Researcher: The target is a bacterial cupin, with this sequence: MTRTIPHLSVIDIEQETAGVSNYKNIPLSLFNDHVVRVGVMTEPFYWHYHPNSDETFMGIEGTLLIDLEDRTVELKPGQLFTIPAMVKHCTRPLDERSVNLTFELAEMETVRCEAS

The starting binder is: QDPFVLSDEDIARLKTVDDPELAAFILELAQALREGKLTPEEQKKEAAQLAQLKEIFAKEEGLTVEQAFPSQ

Predicted complex (target, then binder):
Amino acid sequence: MTRTIPHLSVIDIEQETAGVSNYKNIPLSLFNDHVVRVGVMTEPFYWHYHPNSDETFMGIEGTLLIDLEDRTVELKPGQLFTIPAMVKHCTRPLDERSVNLTFELAEMETVRCEAS
Amino acid sequence: QDPFVLSDEDIARLKTVDDPELAAFILELAQALREGKLTPEEQKKEAAQLAQLKEIFAKEEGLTVEQAFPSQ
């Protein structure tokens, strides 16, 4: 990570994502060896998995679709969904745009894959 | 030169970004295209994906694609 992440500062997710009309995925806060990130989705993202980290998604704005090998999850504002390590997934907005948080290891690895 | 080649400077930049997940995809796609093991159909699809990811990455960084991936 190269972004300076402030300590003892209130982070306003709406302010961080206001006027963002394109893909964004940046760290907001660090805690222990984990990171809170905010994502703005405007297009489907590629299939991948994380060999060394679980990843919890939290819906903030709009609906995020999380495609798994066997089903699709709709994640709405205020909802949480945890994807364990090694589980293939991809994300896309239901409509034109969605906003979510993720909670994961700061050193989370990513491996691109194909849907099975 | 091959449009799918990443310079050493491009690779170094990709290792220090705020979005390492996107960077990993760019690196992996560029390597797959260079290795030449893809079918012609797969190569067209992967090349289009790499071009799209470079645009997304540049936009996230506040740069043009040429600024984010300067020619060697």
């Amino acid at each position: 990570m190269t972004r300076t992440i402030p300590h003892l500062s209130v982070i306003d997710i709406e302010q961080e994502t206001a006027g963002v009309s394109n893909y964004k995925n940046i760290p907001l806060s660090l805690f222990n060896d984990h990171v809170v990130r905010v994502g703005v989705m405007t297009e489907p993202f590629y299939w991948h998995y994380h060999p060394n980290s679980d990843e919890t998604f939290m819906g903030i704005e709009g609906t995020l679709l999380i495609d798994l090998e066997d089903r699709t999850v709709e994640l709405k504002p205020g909802q949480l969904f945890t994807i364990p390590a090694m589980v293939k997934h991809c994300t896309r907005p239901l409509d034109e745009r969605s906003v979510n948080l993720t909670f994961e290891l700061a050193e989370m690895e990513t491996v691109r894959c194909e849907a099975s | 030169q091959d449009p799918f080649v990443l310079s050493d400077e491009d690779i170094a930049r990709l290792k220090t970004v705020d979005d390492p997940e996107l960077a990993a995809f760019i690196l992996e796609l560029a390597q797959a295209l260079r290795e030449g093991k893809l079918t012609p159909e797969e190569q067209k699809k992967e090349a289009a994906q790499l071009a799209q990811l470079k645009e997304i990455f540049a936009k996230e960084e506040g740069l043009t694609v040429e600024q984010a991936f300067p020619s060697q």

Modeller: All structures and binding outcomes here are computed predictions rather than measurements.

Researcher: The first design makes L22F and F25M in helix 2 of the starting binder, which has no reliable pose to read contacts from. Is predicted binding worse or better?

Modeller: Worse. This design also lacks a dependable pose, so contacts cannot explain the drop. The start remains the baseline.

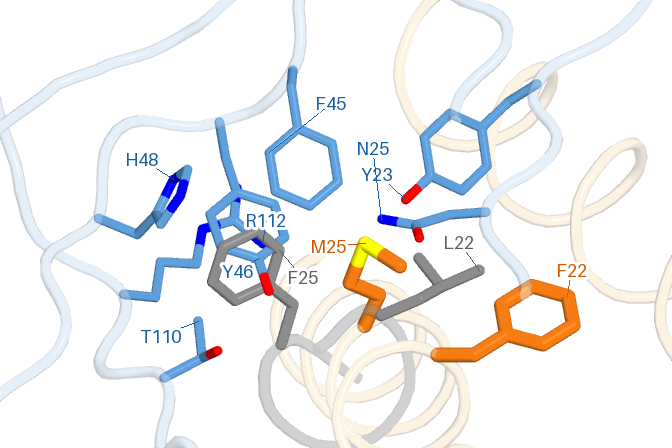
L22F and F25M near target Y23, F45 and R112, with old side chains gray, new ones orange and target residues blue. Here and below, any dashes link polar atoms that lie close in one sampled model; some don't hold up in repeat predictions, and the text doesn't count them.

Researcher: Does F25L with E28Q, in the same helix, outperform the baseline?

Modeller: Yes, by far in the predictions, and it becomes the baseline. L25 rests against target F45 and R112, while Q28 touches R112 and hydrogen-bonds to the target backbone at T110 and R112. A smaller hydrophobe and a neutral amide may fit better, though their effects are not separated.

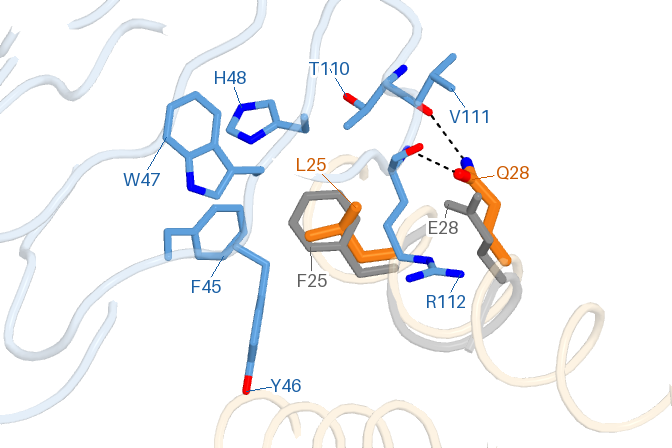
F25L and E28Q near target F45, T110 and R112.

Researcher: In helix 3, binder E46 forms a salt bridge with target R112 but lies near the negative target E114. Would E46Y make binding worse or better?

Modeller: Neither, as modelled, so E46 stays. The tyrosine touches and hydrogen-bonds to target R112. That, plus relief from repulsion, may offset the lost bridge.

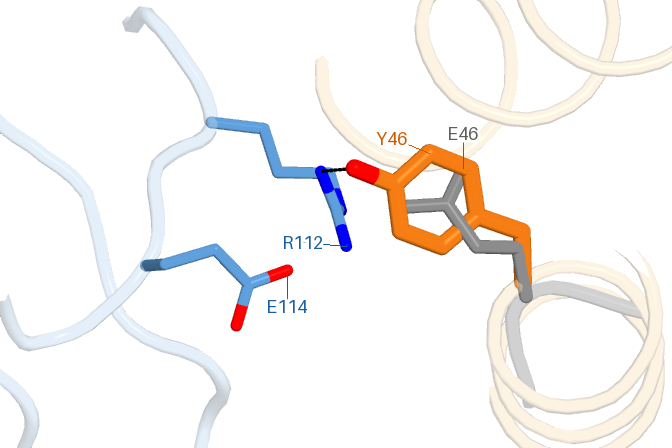
E46Y beside target R112 and E114.

Researcher: E46K replaces that same bridging glutamate. True or false: it binds about as well as the baseline?

Modeller: False; predicted binding is far worse, and the edit is dropped. No convincing pose remains, plausibly because lysine repels target R112.

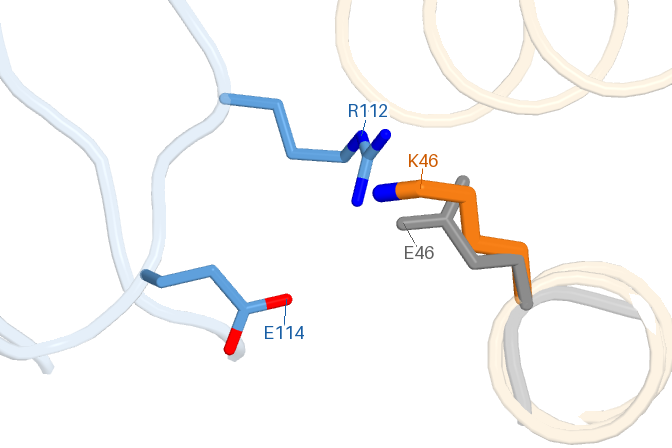
E46K overlaid on the earlier pose, with target R112 and E114.

Researcher: Binder loop residue D19 hydrogen-bonds to target Y23 and N25, and I56 in helix 3 touches target Y23 and E43. Would D19L with I56K give a stronger or weaker binder?

Modeller: A much weaker one is expected, so neither is kept. Its placement becomes uncertain. Lost hydrogen bonds or a charge in a packing position could be responsible.

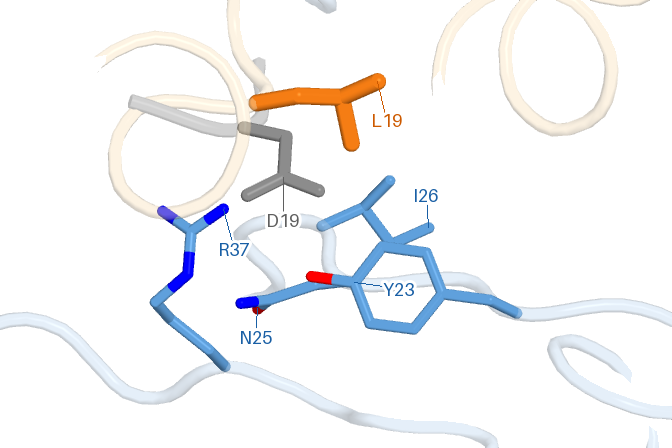
D19L overlaid on the earlier pose, with target Y23 and N25.

Researcher: In helix 3, binder Q49 lies against target Y46, and binder K59 against target N22. Is binding worse or better with Q49F and K59S?

Modeller: Far worse in the predictions, and the baseline stands. With no trustworthy pose, the cause is unclear.

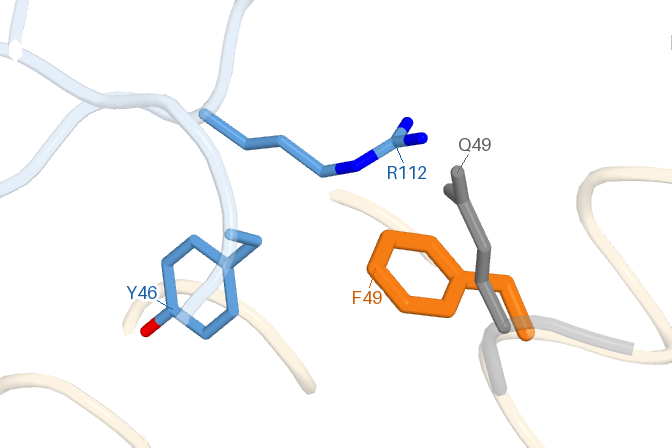
Q49F near target Y46 and R112.

Researcher: E46R and Q49G replace residues touching target R112 and Y46, respectively. Does this design outperform the baseline?

Modeller: No, it is predicted to fall far short and is discarded. It has no settled pose. Arginine may repel target R112, as suspected for lysine, while glycine may loosen the helix.

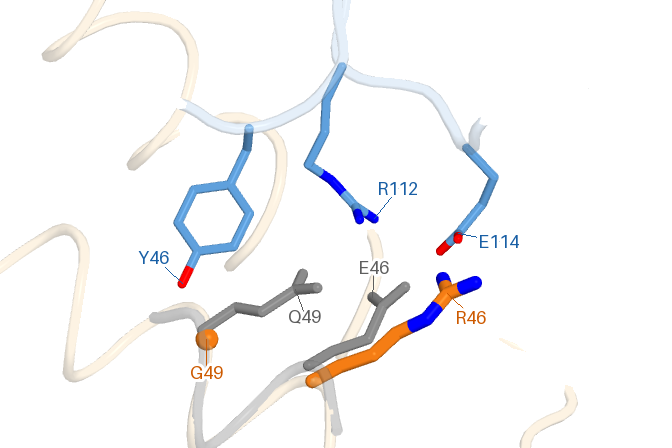
E46R and Q49G overlaid on the earlier pose, with target Y46, R112 and E114.

Researcher: Would D19A with K59S, changing the residues that meet target Y23, N25 and N22, make binding worse or better?

Modeller: Much worse, as computed, so both are dropped. The binder again cannot be placed reliably. Alanine cannot make aspartate's side-chain hydrogen bonds, but K59S could equally be responsible.

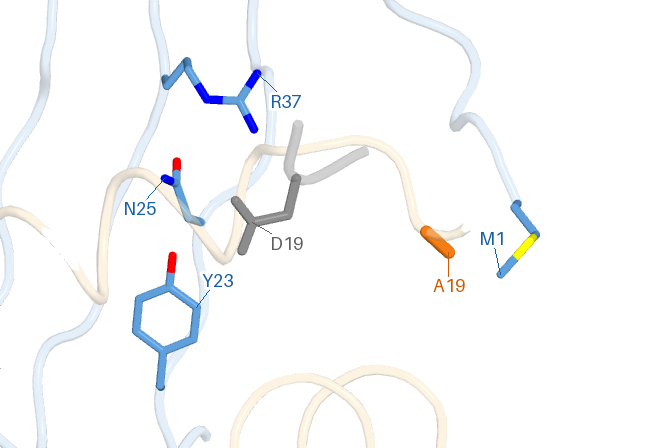
D19A overlaid on the earlier pose, with target Y23 and N25.

Researcher: Binder Q49 and Q52 in helix 3 both touch target Y46, Q52 with a hydrogen bond. True or false: Q49E with Q52H leaves binding about equal?

Modeller: False; modelled binding improves, making this the baseline. E49 keeps its contact with target Y46 and adds a salt bridge to target R112, while H52 hydrogen-bonds to target E43. A second acid beside that arginine plausibly helps, although either edit may contribute.

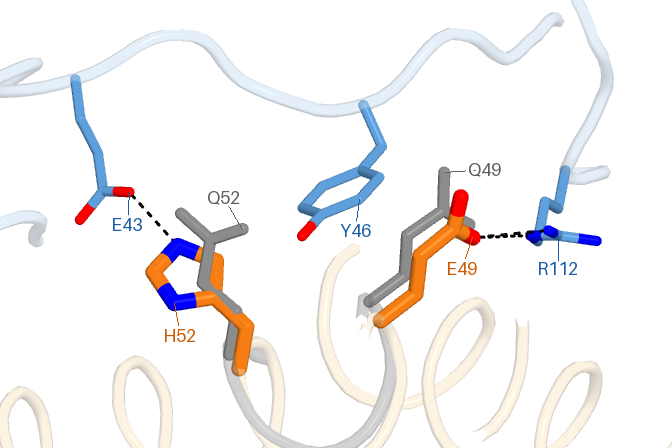
Q49E and Q52H with target E43, Y46 and R112.

Researcher: Binder E60, in helix 3, contacts target Y23 and K24 and hydrogen-bonds to the backbone of target N25. Is an E60V binder stronger or weaker?

Modeller: Neither; the predictions are comparable, and E60 stays. Valine keeps only target Y23. Elsewhere, H52 gains a hydrogen bond to target Y46, while binder D18 and L22 lose some packing, so the changes may cancel.

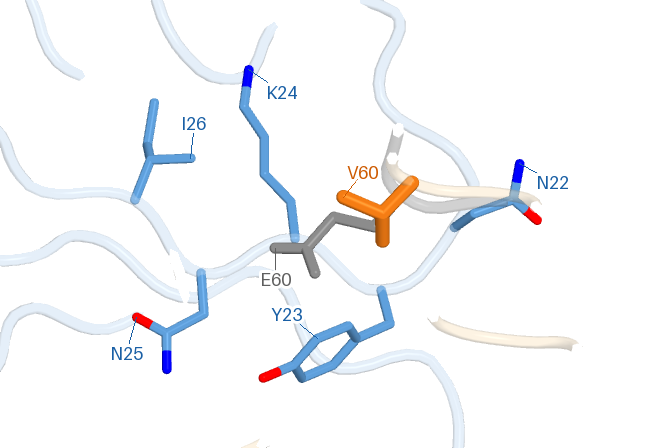
E60V near target Y23, K24 and N25.

Researcher: In helix 2, binder L22 sits against target Y23 and F45, and Q28 bonds to the target backbone at T110 and R112. Is binding worse or better with L22I and Q28E?

Modeller: Worse, by prediction, so the baseline holds. I22 loses target Y23, and E28 touches and bonds to target R112 but loses T110. Branching may alter the fit at 22, and glutamate lacks the amide's hydrogen-bond donor.

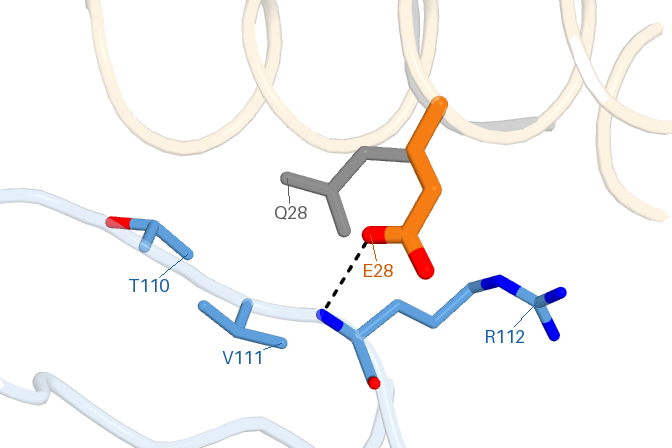
Q28E beside target T110, V111 and R112.

Researcher: Binder I56 touches target Y23 and E43. Does I56M outperform the baseline?

Modeller: Yes, it is predicted to bind better and is carried forward. Methionine keeps both contacts and reaches target F45, although D19 loses its hydrogen bond to target N25. The longer, flexible side chain probably fills this aromatic patch better.

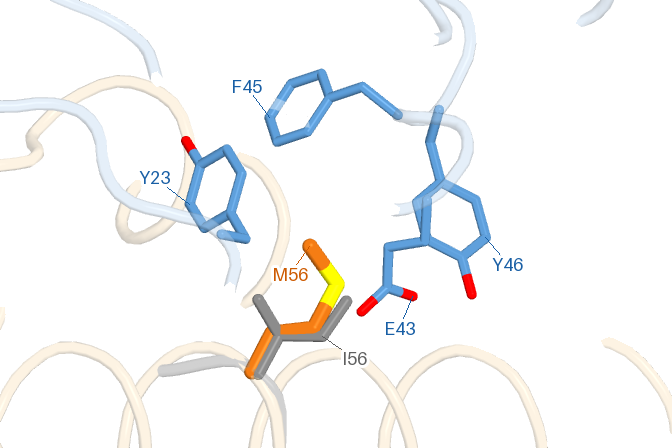
I56M with target Y23, E43 and F45.

Researcher: Binder D19 still touches target Y23 and N25, and L25 meets target F45 and R112. Would D19P with L25F make binding worse or better?

Modeller: Far worse in the model, and neither is kept. F25 adds contacts with target Y46, H48 and T110, but P19 has no lasting contact, and binder D18 lets go of target R3 and R37. Proline may distort the loop, or the larger ring may shift the binder.

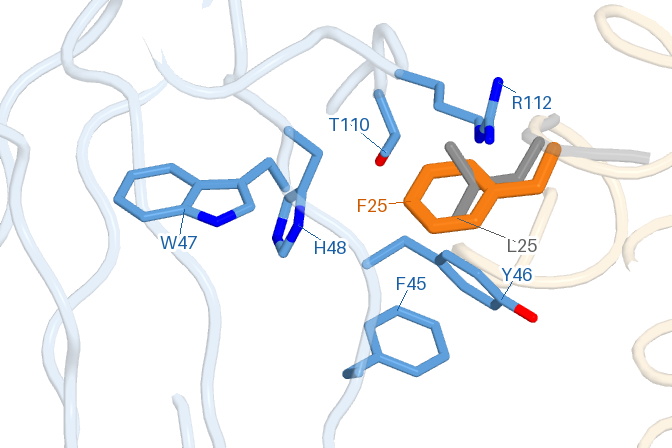
L25F among target F45, Y46, H48 and R112.

Researcher: Binder P20, in helix 2, grazes target R37, while Q28 holds the target backbone at T110 and R112. True or false: P20Y with Q28R binds about like the baseline?

Modeller: False; it is expected to bind far worse and is set aside. Y20 lies against target M1 and R37, but R28 retains only the T110 bond, and packing on target F45, Y46 and R112 is lost elsewhere. Either larger side chain might displace the helices.

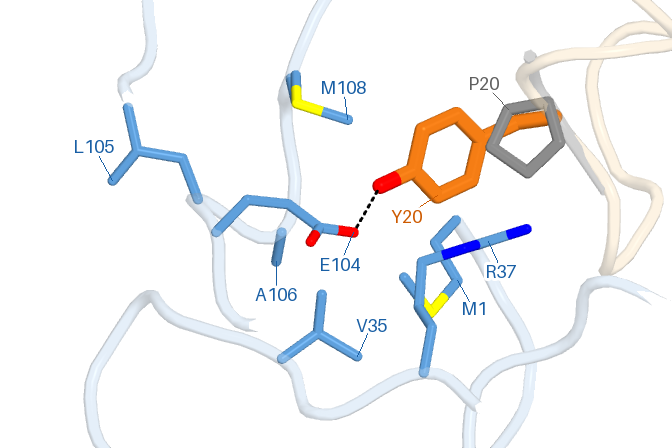
P20Y near target M1 and R37.

Researcher: Binder L29, in helix 2, touches target R112, and binder E46 bridges to it near target E114. Would L29V with E46D give a stronger or weaker binder?

Modeller: Stronger, as predicted, and this becomes the baseline. Both keep those contacts with target R112, D46 avoids the close approach to target E114, and binder T16 gains a backbone hydrogen bond to target T2. The shorter acid may reduce repulsion, though valine's share is unknown.

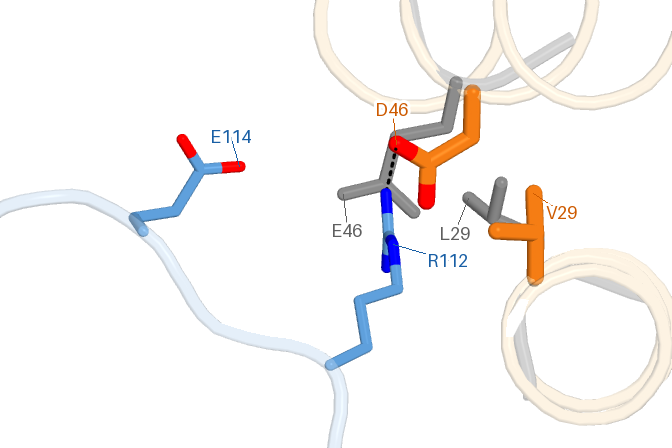
L29V and E46D with target R112 and E114.

Researcher: Binder V29 rests on target R112, and E61 in helix 3 only brushes target M1. Is binding worse or better with V29W and E61M?

Modeller: Computed binding is far worse, so the baseline stays. W29 touches target Y46 and R112, while M61 finds no stable partner. Binder E49 loses its salt bridge and H52 a hydrogen bond to target Y46, suggesting that tryptophan crowds them.

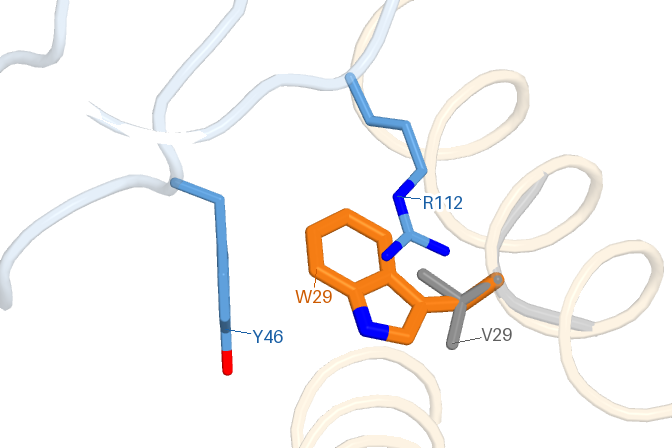
V29W beside target Y46 and R112.

Researcher: Binder D19 bonds to target Y23 and touches N25. Binder E21, in helix 2, hydrogen-bonds to target H48 and touches H50, M108 and T110, close to the target acids E55 and E104. Does D19Y with E21H outperform the baseline?

Modeller: No, it is predicted to bind far worse and is dropped. Y19 touches only target I26. H21 contacts target F45, H48 and H50, with its hydrogen bond now to H50. Losing the original bonds may outweigh any relief from repulsion.

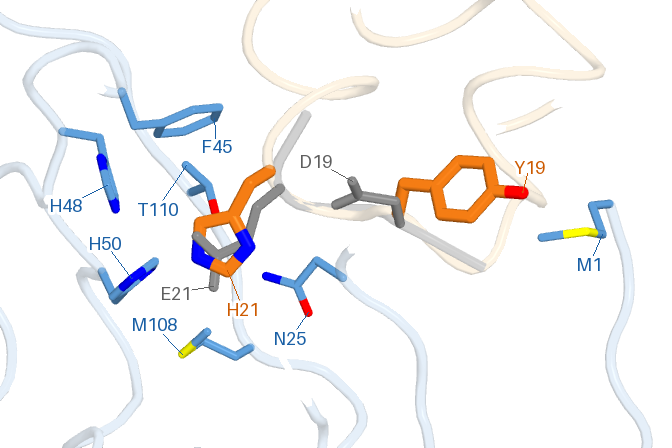
D19Y and E21H near target N25, F45, H48 and H50.

Researcher: Which design is best overall?

Modeller: The one carrying F25L, E28Q, L29V, E46D, Q49E, Q52H and I56M. It has a confidently modelled interface and far better predicted binding than the start. Its sequence is: QDPFVLSDEDIARLKTVDDPELAALILQVAQALREGKLTPEEQKKDAAELAHLKEMFAKEEGLTVEQAFPSQ

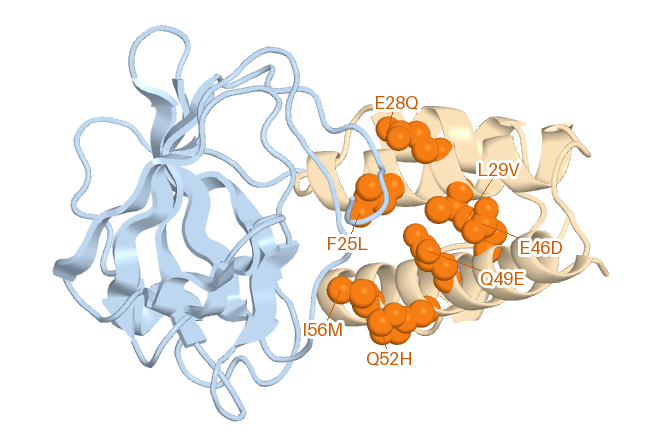
The final complex, with the target pale blue, the binder pale orange and side chains that differ from the start as orange spheres.

Researcher: What does this target want from a binder?

Modeller: The predictions favor surrounding target R112 with acids at binder positions 46 and 49, modest hydrophobes at 25 and 29, and an amide at 28 that bonds to the target backbone. The target's aromatic Y23, F45 and Y46 suit leucines at 22, 25 and 53 and methionine at 56, the only gain traced to a single edit. Around these, the favored design makes hydrogen bonds from binder D18 to target R3 and R37, D19 to target Y23, E21 to target H48, and H52 to target E43 and Y46.

Tyrosine at binder position 46 and valine at 60 appear tolerated. The predictions argue most clearly against a positive charge at 46. They also disfavor replacing D19, putting lysine at 56, or adding bulk at 25, 28 or 29, though those warnings rest on paired edits.